# Mutating a nanobody against a PilZ domain protein

The target is a PilZ domain-containing protein from Litorivivens.

Target sequence: MVDSPDGAQRRRHFRLPYPTSDQPVLEAGDVQHRVIEIAEGGIRVILKPSTQLQLDEEISGVIQFRGEHAENVSGHVLRIDIQHVVVQLDKGISQQRVMQEQAYLRKKYPNFLRNPRT

Starting nanobody: QVQLQESGGGLVQAGGSLRLSCAASAASISDYNMGWYRQAPGKERAAAAAAYTDGSTWAADSVKGRFTISRDNAKNTVYLQMNSLKPEDTAVYYCAAVSPDSDEVDYWGQGTQVTVSS

Predicted structure:
Amino acid sequence: MVDSPDGAQRRRHFRLPYPTSDQPVLEAGDVQHRVIEIAEGGIRVILKPSTQLQLDEEISGVIQFRGEHAENVSGHVLRIDIQHVVVQLDKGISQQRVMQEQAYLRKKYPNFLRNPRT
Amino acid sequence: QVQLQESGGGLVQAGGSLRLSCAASAASISDYNMGWYRQAPGKERAAAAAAYTDGSTWAADSVKGRFTISRDNAKNTVYLQMNSLKPEDTAVYYCAAVSPDSDEVDYWGQGTQVTVSS
């Protein structure tokens, strides 16, 4: 993993990507967002045109993980990359939850996490 | 492999208008989410507007109502109509193409400078 040359903050959170077949869902009010990546301090979700998310917009809701595990999250839109949205979390995902999700994905998709994203 | 070429940038007085064009070659844009990013001096590159494959559009709140993105698949071209320009709109504007399944922008244009004088 290489440090970002443009980051004012040098902290890096472990980021756990999900394969398309097994993405959790963030339920924010009556809107569902597919979650493509999680970390303790942030998530990346698919930007659907119907959601119309905006920079700095507050977002809160519940991420439903496998095994009926759920976590309440809240934060704001940090960045929009046309196709996905990076949300910086104020109330985030526990490190334990992230590690349990990693263990699950390594077991179910052994080749998905072998390469540089882990 | 899509190649993107922006044009239409330049110097304009506040309150004026410009129309940016992004001509694509080597592949059709019909399968890509298309967007305009901008990078103002001293700031990170940020999405300004997007036109999705389903025909919907998105615009950042800072430009909503003033900027209109459109695409013409027959001409393989994306446009950004910029009206009521403000000095804060001064930036390098980049055209981008993103596959719906991609986590990152697949292709960037070279950028075109827009400078709005007061």
């Amino acid at each position: 993993m290489v440090d970002s040359p443009d980051g004012a903050q040098r902290r890096r959170h472990f980021r756990l990507p999900y394969p398309t077949s097994d993405q959790p869902v963030l339920e924010a009010g009556d809107v569902q967002h597919r979650v493509i990546e999680i970390a303790e301090g942030g998530i990346r979700v698919i930007l659907k045109p119907s959601t119309q998310l905006q920079l700095d917009e507050e977002i809160s809701g519940v991420i439903q993980f496998r095994g009926e595990h759920a976590e309440n999250v809240s934060g704001h839109v940090l960045r929009i990359d046309i196709q996905h949205v990076v949300v910086q979390l104020d109330k985030g995902i526990s490190q334990q939850r992230v590690m349990q999700e990693q263990a699950y994905l390594r077991k179910k998709y052994p080749n998905f996490l072998r390469n540089p994203r882990t | 492999q899509v190649q993107l070429q922006e044009s239409g940038g330049g110097l304009v007085q506040a309150g004026g208008s410009l129309r940016l064009s992004c001509a694509a070659s080597a592949a059709s844009i019909s399968d890509y989410n298309m967007g305009w990013y901008r990078q103002a001096p001293g700031k990170e590159r940020a999405a300004a507007a997007a036109a999705y494959t389903d025909g919907s559009t998105w615009a950042a709140d800072s430009v909503k109502g003033r900027f209109t993105i459109s695409r013409d698949n027959a001409k393989n071209t994306v446009y950004l109509q910029m009206n009521s320009l403000k000095p804060e709109d001064t930036a390098v504007y980049y055209c981008a193409a993103v596959s719906p399944d991609s986590d990152e922008v697949d292709y960037w244009g070279q950028g075109t400078q827009v400078t709005v004088s007061s």

The target site is mostly strands and loops, including Pro49, Gln52 to Gln54, and Ile80 to His84. Initially, the binder's CDR2 and framework cover target Pro49, Gln54 and Ile82, while its CDR3 meets target Gln83 and His84. Numbering is sequential along each chain, and all mutations are in the binder.

Every structure and outcome here is a computed prediction, not a laboratory measurement. Each trial is compared with the reference, the best design so far.

## Trial 1: Tyr52→Asp and Ser99→Asn

Are these mutations likely to hurt the interaction?

Result: Yes, severely, by prediction. In the reference, Tyr52 rests against target Pro49 and Ile82 and hydrogen-bonds to the latter's backbone, while Ser99 has a backbone hydrogen bond with target Gln83. The variant cannot be placed reliably. A charge may suit this nonpolar patch poorly, though either mutation could be responsible.

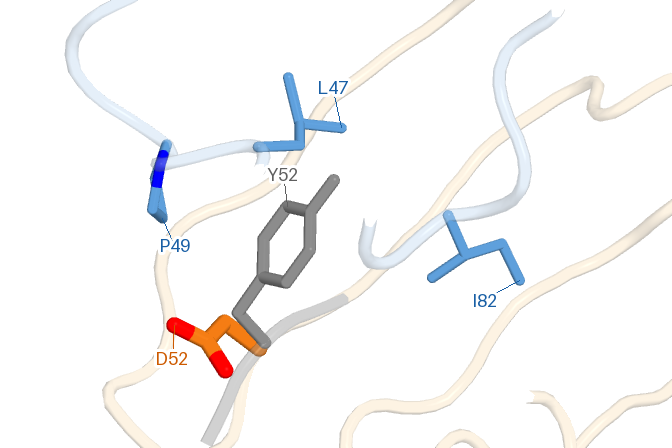
Tyr52→Asp overlaid on the reference pose, with the old side chain gray, the new one orange, and target Leu47, Pro49 and Ile82 blue. Here and below, any dashes link polar atoms that lie close in one sampled model; some don't hold up in repeat predictions, and the text doesn't count them.

## Trial 2: Tyr52→Leu and Ser102→Thr

What is this pair likely to do to binding?

Result: It is predicted to diminish it greatly. Leucine lacks tyrosine's ring and hydroxyl, and threonine adds a branch where Ser102 makes backbone hydrogen bonds with target Gln83 and His84. No dependable pose emerges to show which matters.

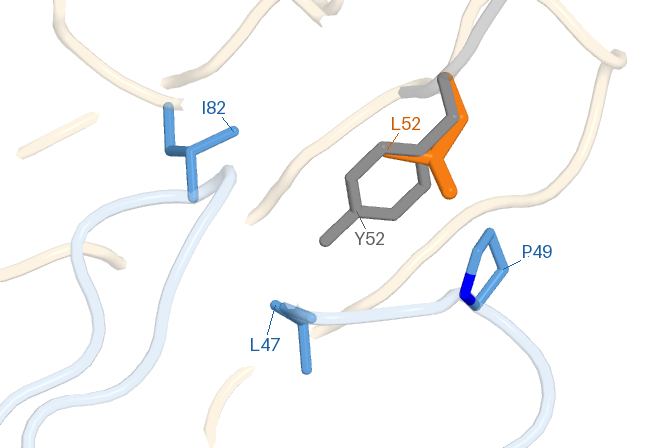
Tyr52→Leu overlaid on the reference pose, beside target Leu47, Pro49 and Ile82.

## Trial 3: Tyr52→Leu

If Tyr52→Leu is made alone, does binding suffer?

Result: Yes, modelled binding suffers. The pose is again uncertain, suggesting that hydrophobicity alone is insufficient beside target Pro49 and Ile82. The drop is smaller than in trial 2, so Ser102→Thr probably adds harm there.

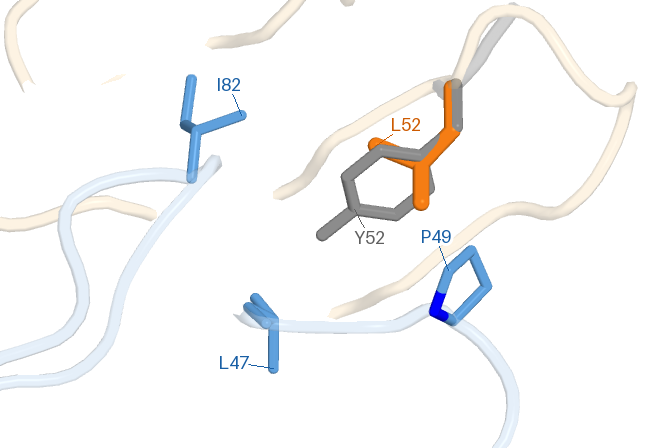
The lone Tyr52→Leu mutation on the reference pose, with target Leu47, Pro49 and Ile82.

## Trial 4: Gly35→Val and Ala59→His

Are these mutations likely to make the binder stickier?

Result: No, it is predicted to be far less sticky. Gly35 grazes target Ile82, and Ala59 shares a backbone hydrogen bond with target Gln54. Larger side chains may crowd either spot, but the variant has no trustworthy pose to confirm this.

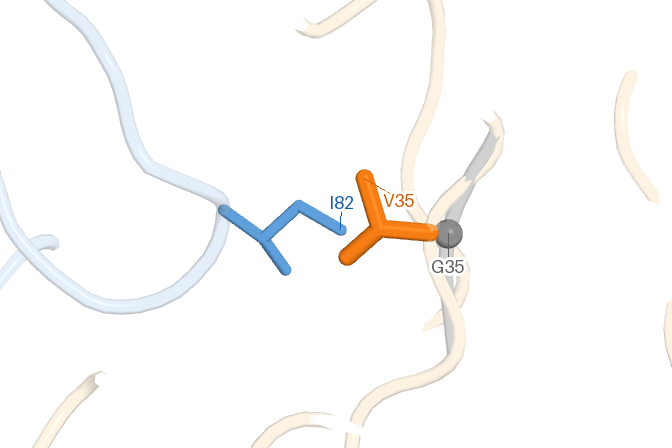
Gly35→Val overlaid on the reference pose, near target Ile82.

## Trial 5: Thr57→Asn

After Thr57→Asn, how well does the nanobody bind?

Result: About as well as before, by prediction. Threonine only brushes target Gln52, and asparagine brushes target Pro49 and Gln52, so this polar swap seems to change little. The starting design remains the reference.

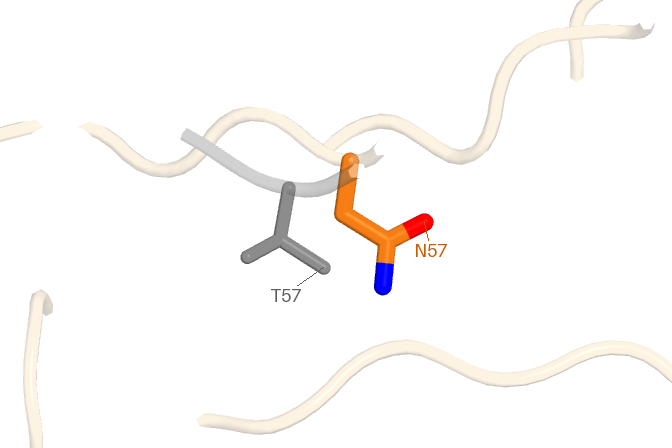
Thr57→Asn, with no target residue close enough to draw.

## Trial 6: Asp106→Pro

Does binding get worse or better with Asp106→Pro?

Result: Better, as computed. Neither residue contacts the target steadily. Elsewhere, binder Asp101 gains a salt bridge with target Arg34, while binder Pro100 loses its backbone hydrogen bond with target Gln83. Proline may act indirectly by restricting CDR3's shape. This variant becomes the reference.

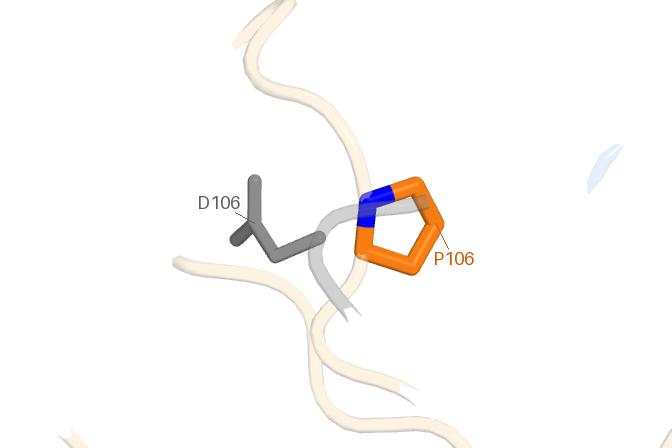
Asp106→Pro, with no target residue near enough to show.

## Trial 7: Thr57→Asn and Ser102→Trp

Is this pair likely to hurt the interaction?

Result: Yes, it is expected to. Trp102 lies against target Tyr18, Ile36 and Phe112 but gives up serine's backbone hydrogen bonds with target Gln83 and His84. Asn57 loses the backbone bond that Thr57 now makes with target Gln52, and binder Asp101 loses its salt bridge. The added packing apparently cannot repay these polar losses.

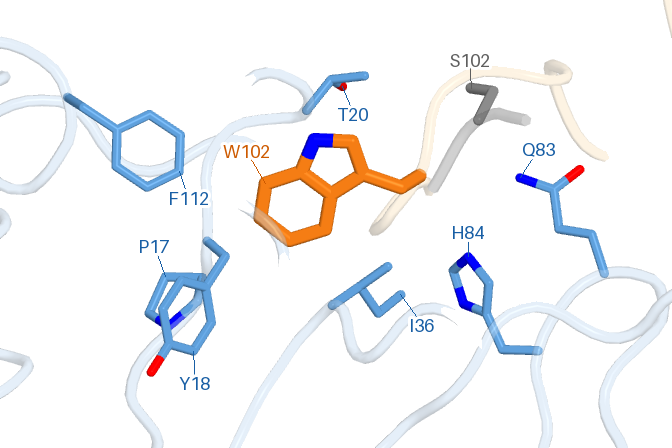
Ser102→Trp among target residues including Tyr18, Ile36, Gln83, His84 and Phe112.

## Trial 8: Tyr52→Thr and Val98→Ala

What are these mutations likely to do to binding?

Result: They are predicted to enhance it. Thr52 keeps the contact with target Pro49 but releases Ile82. Ala98 meets both target Ile82 and Gln83, where valine meets only Gln83.

Binder Asn33 moves its hydrogen bond from target Gln83 to the Ile82 backbone, perhaps replacing tyrosine's. Binder Tyr37 gains a hydrogen bond to target Asp81 and binder Trp58 reaches target Pro49, although binder Ser99 loses its backbone bond. Smaller side chains may let the surfaces settle together, but neither earns separate credit. Both enter the reference.

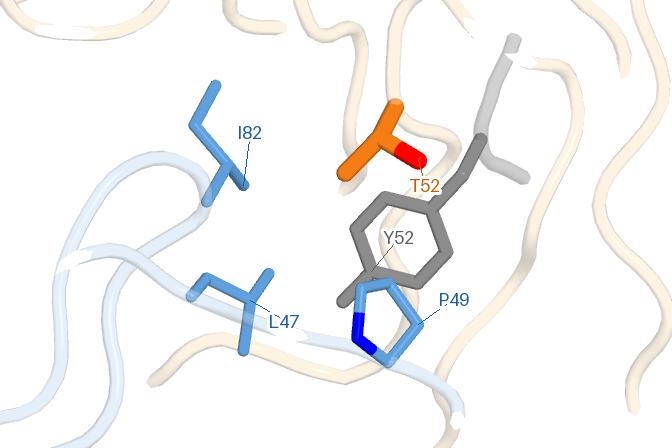
Tyr52→Thr beside target Leu47, Pro49 and Ile82.

## Trial 9: Ala59→Trp and Ser99→Gly

If both mutations are made, does binding suffer?

Result: Yes, modelled binding suffers badly. Trp59 loses alanine's backbone hydrogen bond with target Gln54 and merely skims Leu55, while Gly99 loses a faint contact with target Gln83. The binder shifts, taking its Ala50 off target Ile82. Tryptophan's bulk or glycine's flexibility could be the cause.

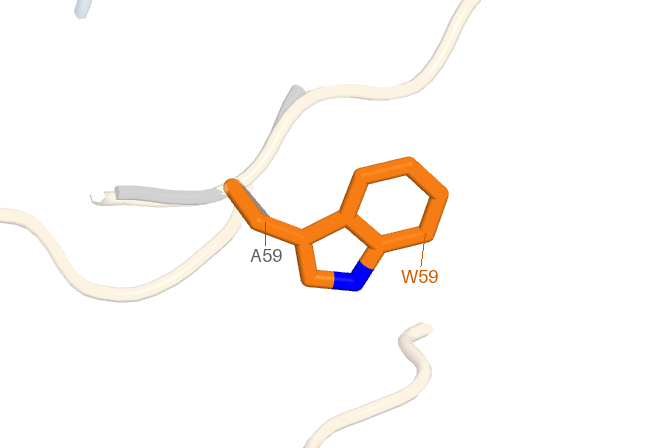
Ala59→Trp, with the old binder overlaid on the new pose and no target residue close enough to draw.

## Trial 10: Thr57→Tyr and Ser99→Thr

Is this pair likely to make the binder stickier?

Result: No, much less sticky, by prediction. Tyr57 keeps the backbone hydrogen bond with target Gln52, and Thr99 still grazes target Gln83. The contacts do not explain the decline.

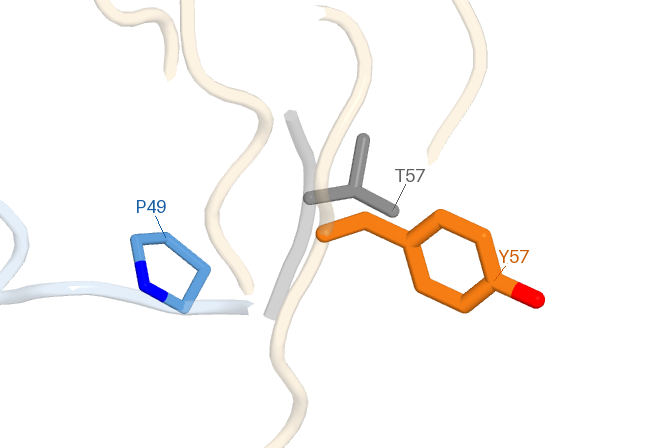
Thr57→Tyr near target Pro49.

## Trial 11: Ala98→Leu

After Ala98→Leu, how well does the nanobody bind?

Result: Far less well, as modelled. Alanine fits against target Ile82 and Gln83, whereas leucine leaves the pose unresolved. Since valine also fits earlier, the space probably accepts short side chains but not leucine's longer reach.

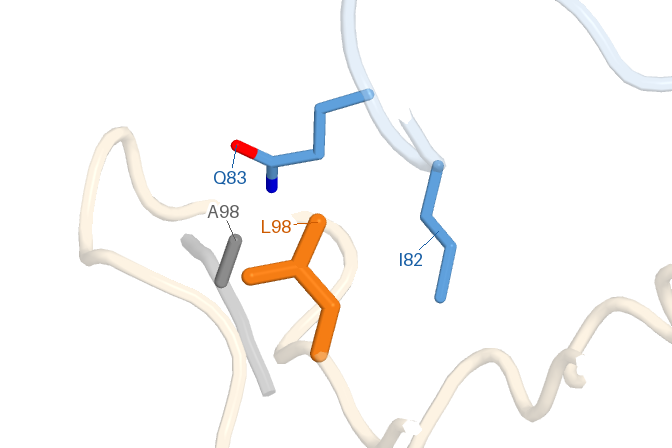
Ala98→Leu beside target Ile82 and Gln83.

## Trial 12: Trp58→Ser and Ser99→Val

Does binding get worse or better with this pair?

Result: Much worse, as computed. Trp58 spans target Pro49, Gln52 and Ile80 and hydrogen-bonds to the target's Leu53 backbone. Serine scarcely reaches Ile80, Val99 has no steady contact, and the binder moves. Losing the broad indole ring is a plausible cause, though it is not tested alone.

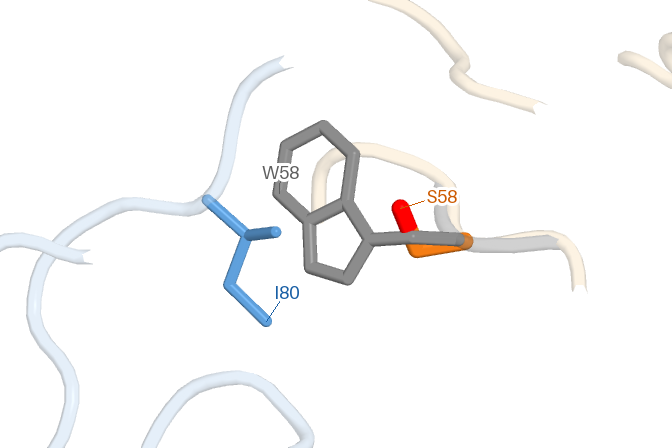
Trp58→Ser near target Ile80, with the old binder overlaid on the new pose.

## Trial 13: Trp58→Tyr and Ser102→Leu

Are these mutations likely to hurt the interaction?

Result: Yes, a large loss is predicted. Tyr58 contacts target Leu47 and Ile80 but lacks tryptophan's bond to Leu53, and Leu102 loses the backbone bond with target His84. In the shifted pose, binder Ala59 and Asp61 lose their backbone bonds with target Gln54. Nonpolar contact seems a poor substitute for these hydrogen bonds.

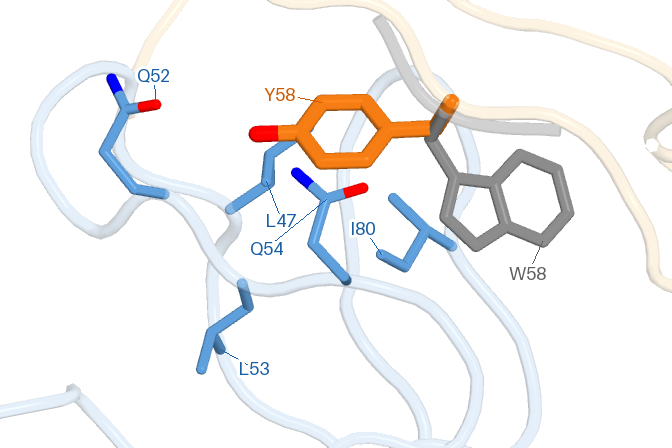
Trp58→Tyr with target Leu47, Gln52, Leu53, Gln54 and Ile80, the old binder overlaid on the new pose.

## Trial 14: Thr52→Asp and Glu104→Gln

What is this pair likely to do to binding?

Result: It is expected to diminish it sharply. Asp52 still meets target Pro49, but Gln104 loses a backbone hydrogen bond with target Gln83, and binder Asn33 loses its bond to target Ile82. Binder Asp103 gains a salt bridge with target Arg117, apparently too little compensation. As in trial 1, partly burying aspartate may be costly.

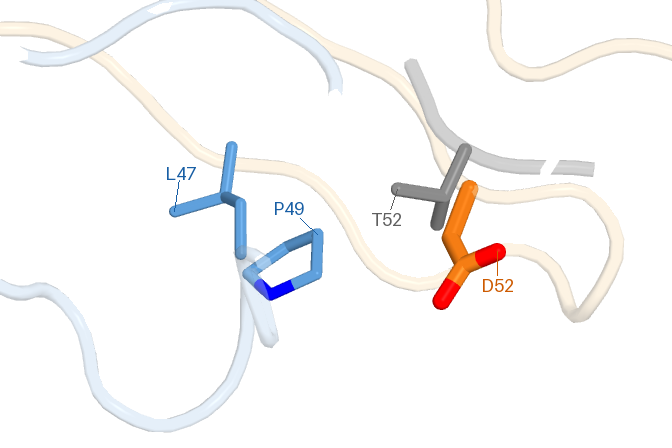
Thr52→Asp beside target Leu47 and Pro49.

## Trial 15: Thr52→Val and Ala96→Ile

If both mutations are made, does binding suffer?

Result: Yes, predicted binding falls steeply. Valine removes threonine's hydroxyl near target Pro49, and isoleucine adds bulk where Ala96 just reaches target Ile82. Either could matter, and no convincing pose emerges.

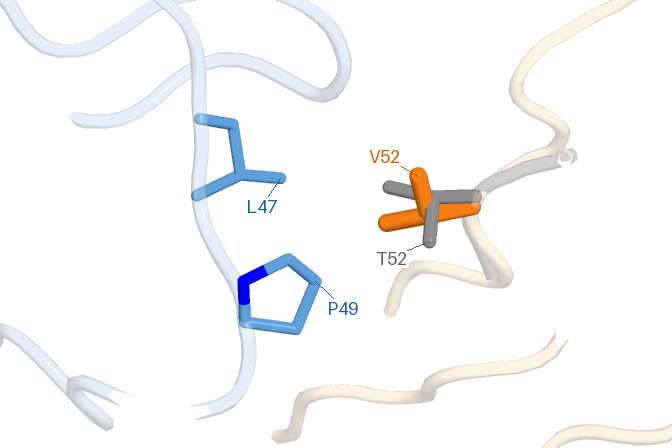
Thr52→Val overlaid on the reference pose, with target Leu47 and Pro49.

## Trial 16: Thr57→Val and Asp103→Thr

Are these mutations likely to make the binder stickier?

Result: Yes, far stickier, by prediction. Asp103 sits near target Glu37, another negative charge, whereas neutral Thr103 nestles against target Ile36. Val57 keeps the backbone bond with target Gln52. Binder Trp58 adds contact with target Leu47, while binder Glu104 loses its backbone bond with target Gln83. Relief of repulsion is a reasonable explanation, though the mutations are not separated. Both join the reference.

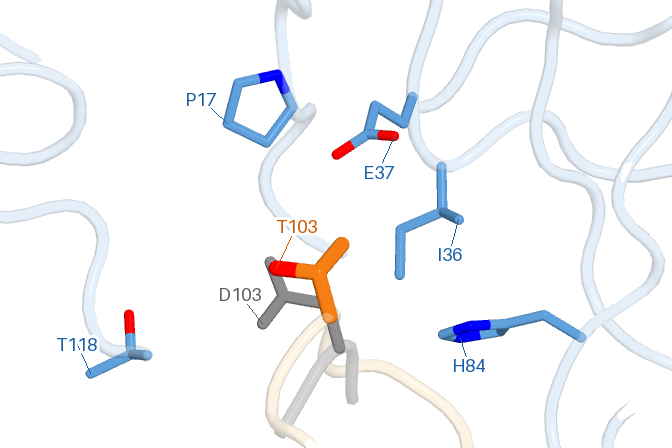
Asp103→Thr among target residues including Pro17, Ile36, Glu37 and His84.

## Trial 17: Ser56→Tyr and Asp101→Thr

After these mutations, how well does the nanobody bind?

Result: Much less well, as modelled. Tyr56 extends serine's contact with target Pro49 to Leu47, Lys48 and Gln52. Thr101 replaces glancing contacts with hydrogen bonds to target Thr20 and Gln23. However, binder Tyr37 loses its bond to target Asp81, and binder Thr52 and Trp58 leave target Pro49 and Leu47, respectively. The new contacts may displace more valuable ones.

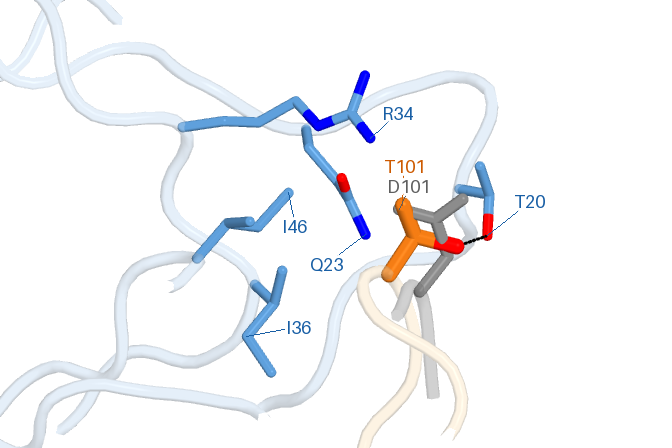
Asp101→Thr with target Thr20, Gln23, Arg34, Ile36 and Ile46.

## Trial 18: Trp58→Tyr and Pro106→Leu

Does binding get worse or better with this pair?

Result: Far worse, by prediction. Tyrosine may fail to reproduce tryptophan's packing and its bond to target Leu53. Pro106 only skims target Gln83, but replacing it could loosen CDR3. Without a reliable pose, both explanations remain tentative.

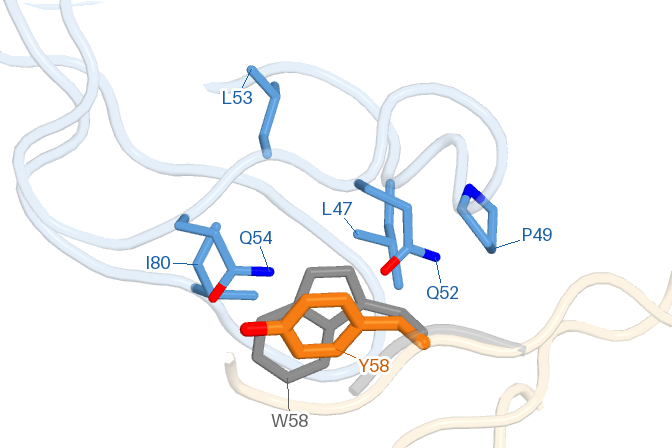
Trp58→Tyr overlaid on the reference pose, with target Leu47, Pro49, Gln52, Leu53, Gln54 and Ile80.

## The design with Tyr52→Thr, Thr57→Val, Val98→Ala, Asp103→Thr and Asp106→Pro

The trial 16 design is the overall best. Its interface is confidently modelled, and its predicted binding is far better than the starting design's.

Final sequence: QVQLQESGGGLVQAGGSLRLSCAASAASISDYNMGWYRQAPGKERAAAAAATTDGSVWAADSVKGRFTISRDNAKNTVYLQMNSLKPEDTAVYYCAAASPDSTEVPYWGQGTQVTVSS

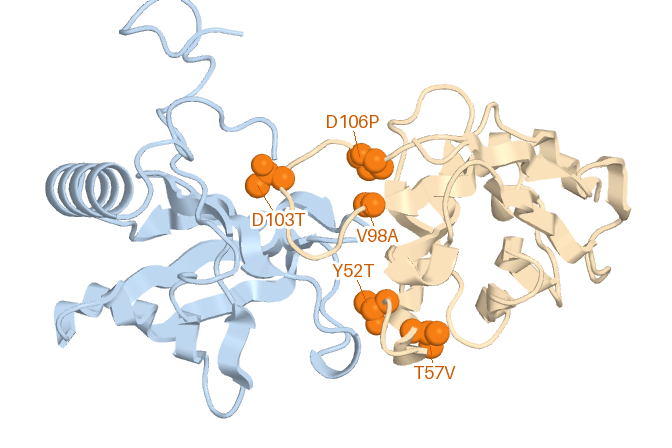
The final complex, with the target pale blue, the binder pale orange and the mutated side chains as orange spheres.

## What this target wants

The predictions favor tryptophan at binder position 58, covering target Leu47, Pro49, Gln52 and Ile80 and bonding to the Leu53 backbone. Binder Asn33, Tyr37, Ala50 and Ala98 surround target Ile82. Backbone hydrogen bonds link binder Val57 to target Gln52, binder Ala59 and Asp61 to target Gln54, and binder Ser102 to target His84.

In the binder, they also favor compact Thr52 together with Ala98, neutral Thr103 together with Val57, and proline at 106. They disfavor leucine at 52 or 98. On the weaker evidence of paired mutations, they argue against replacing Trp58, placing aspartate at 52 or near target Glu37, and adding bulk at binder positions 35, 56, 59, 96 or 102.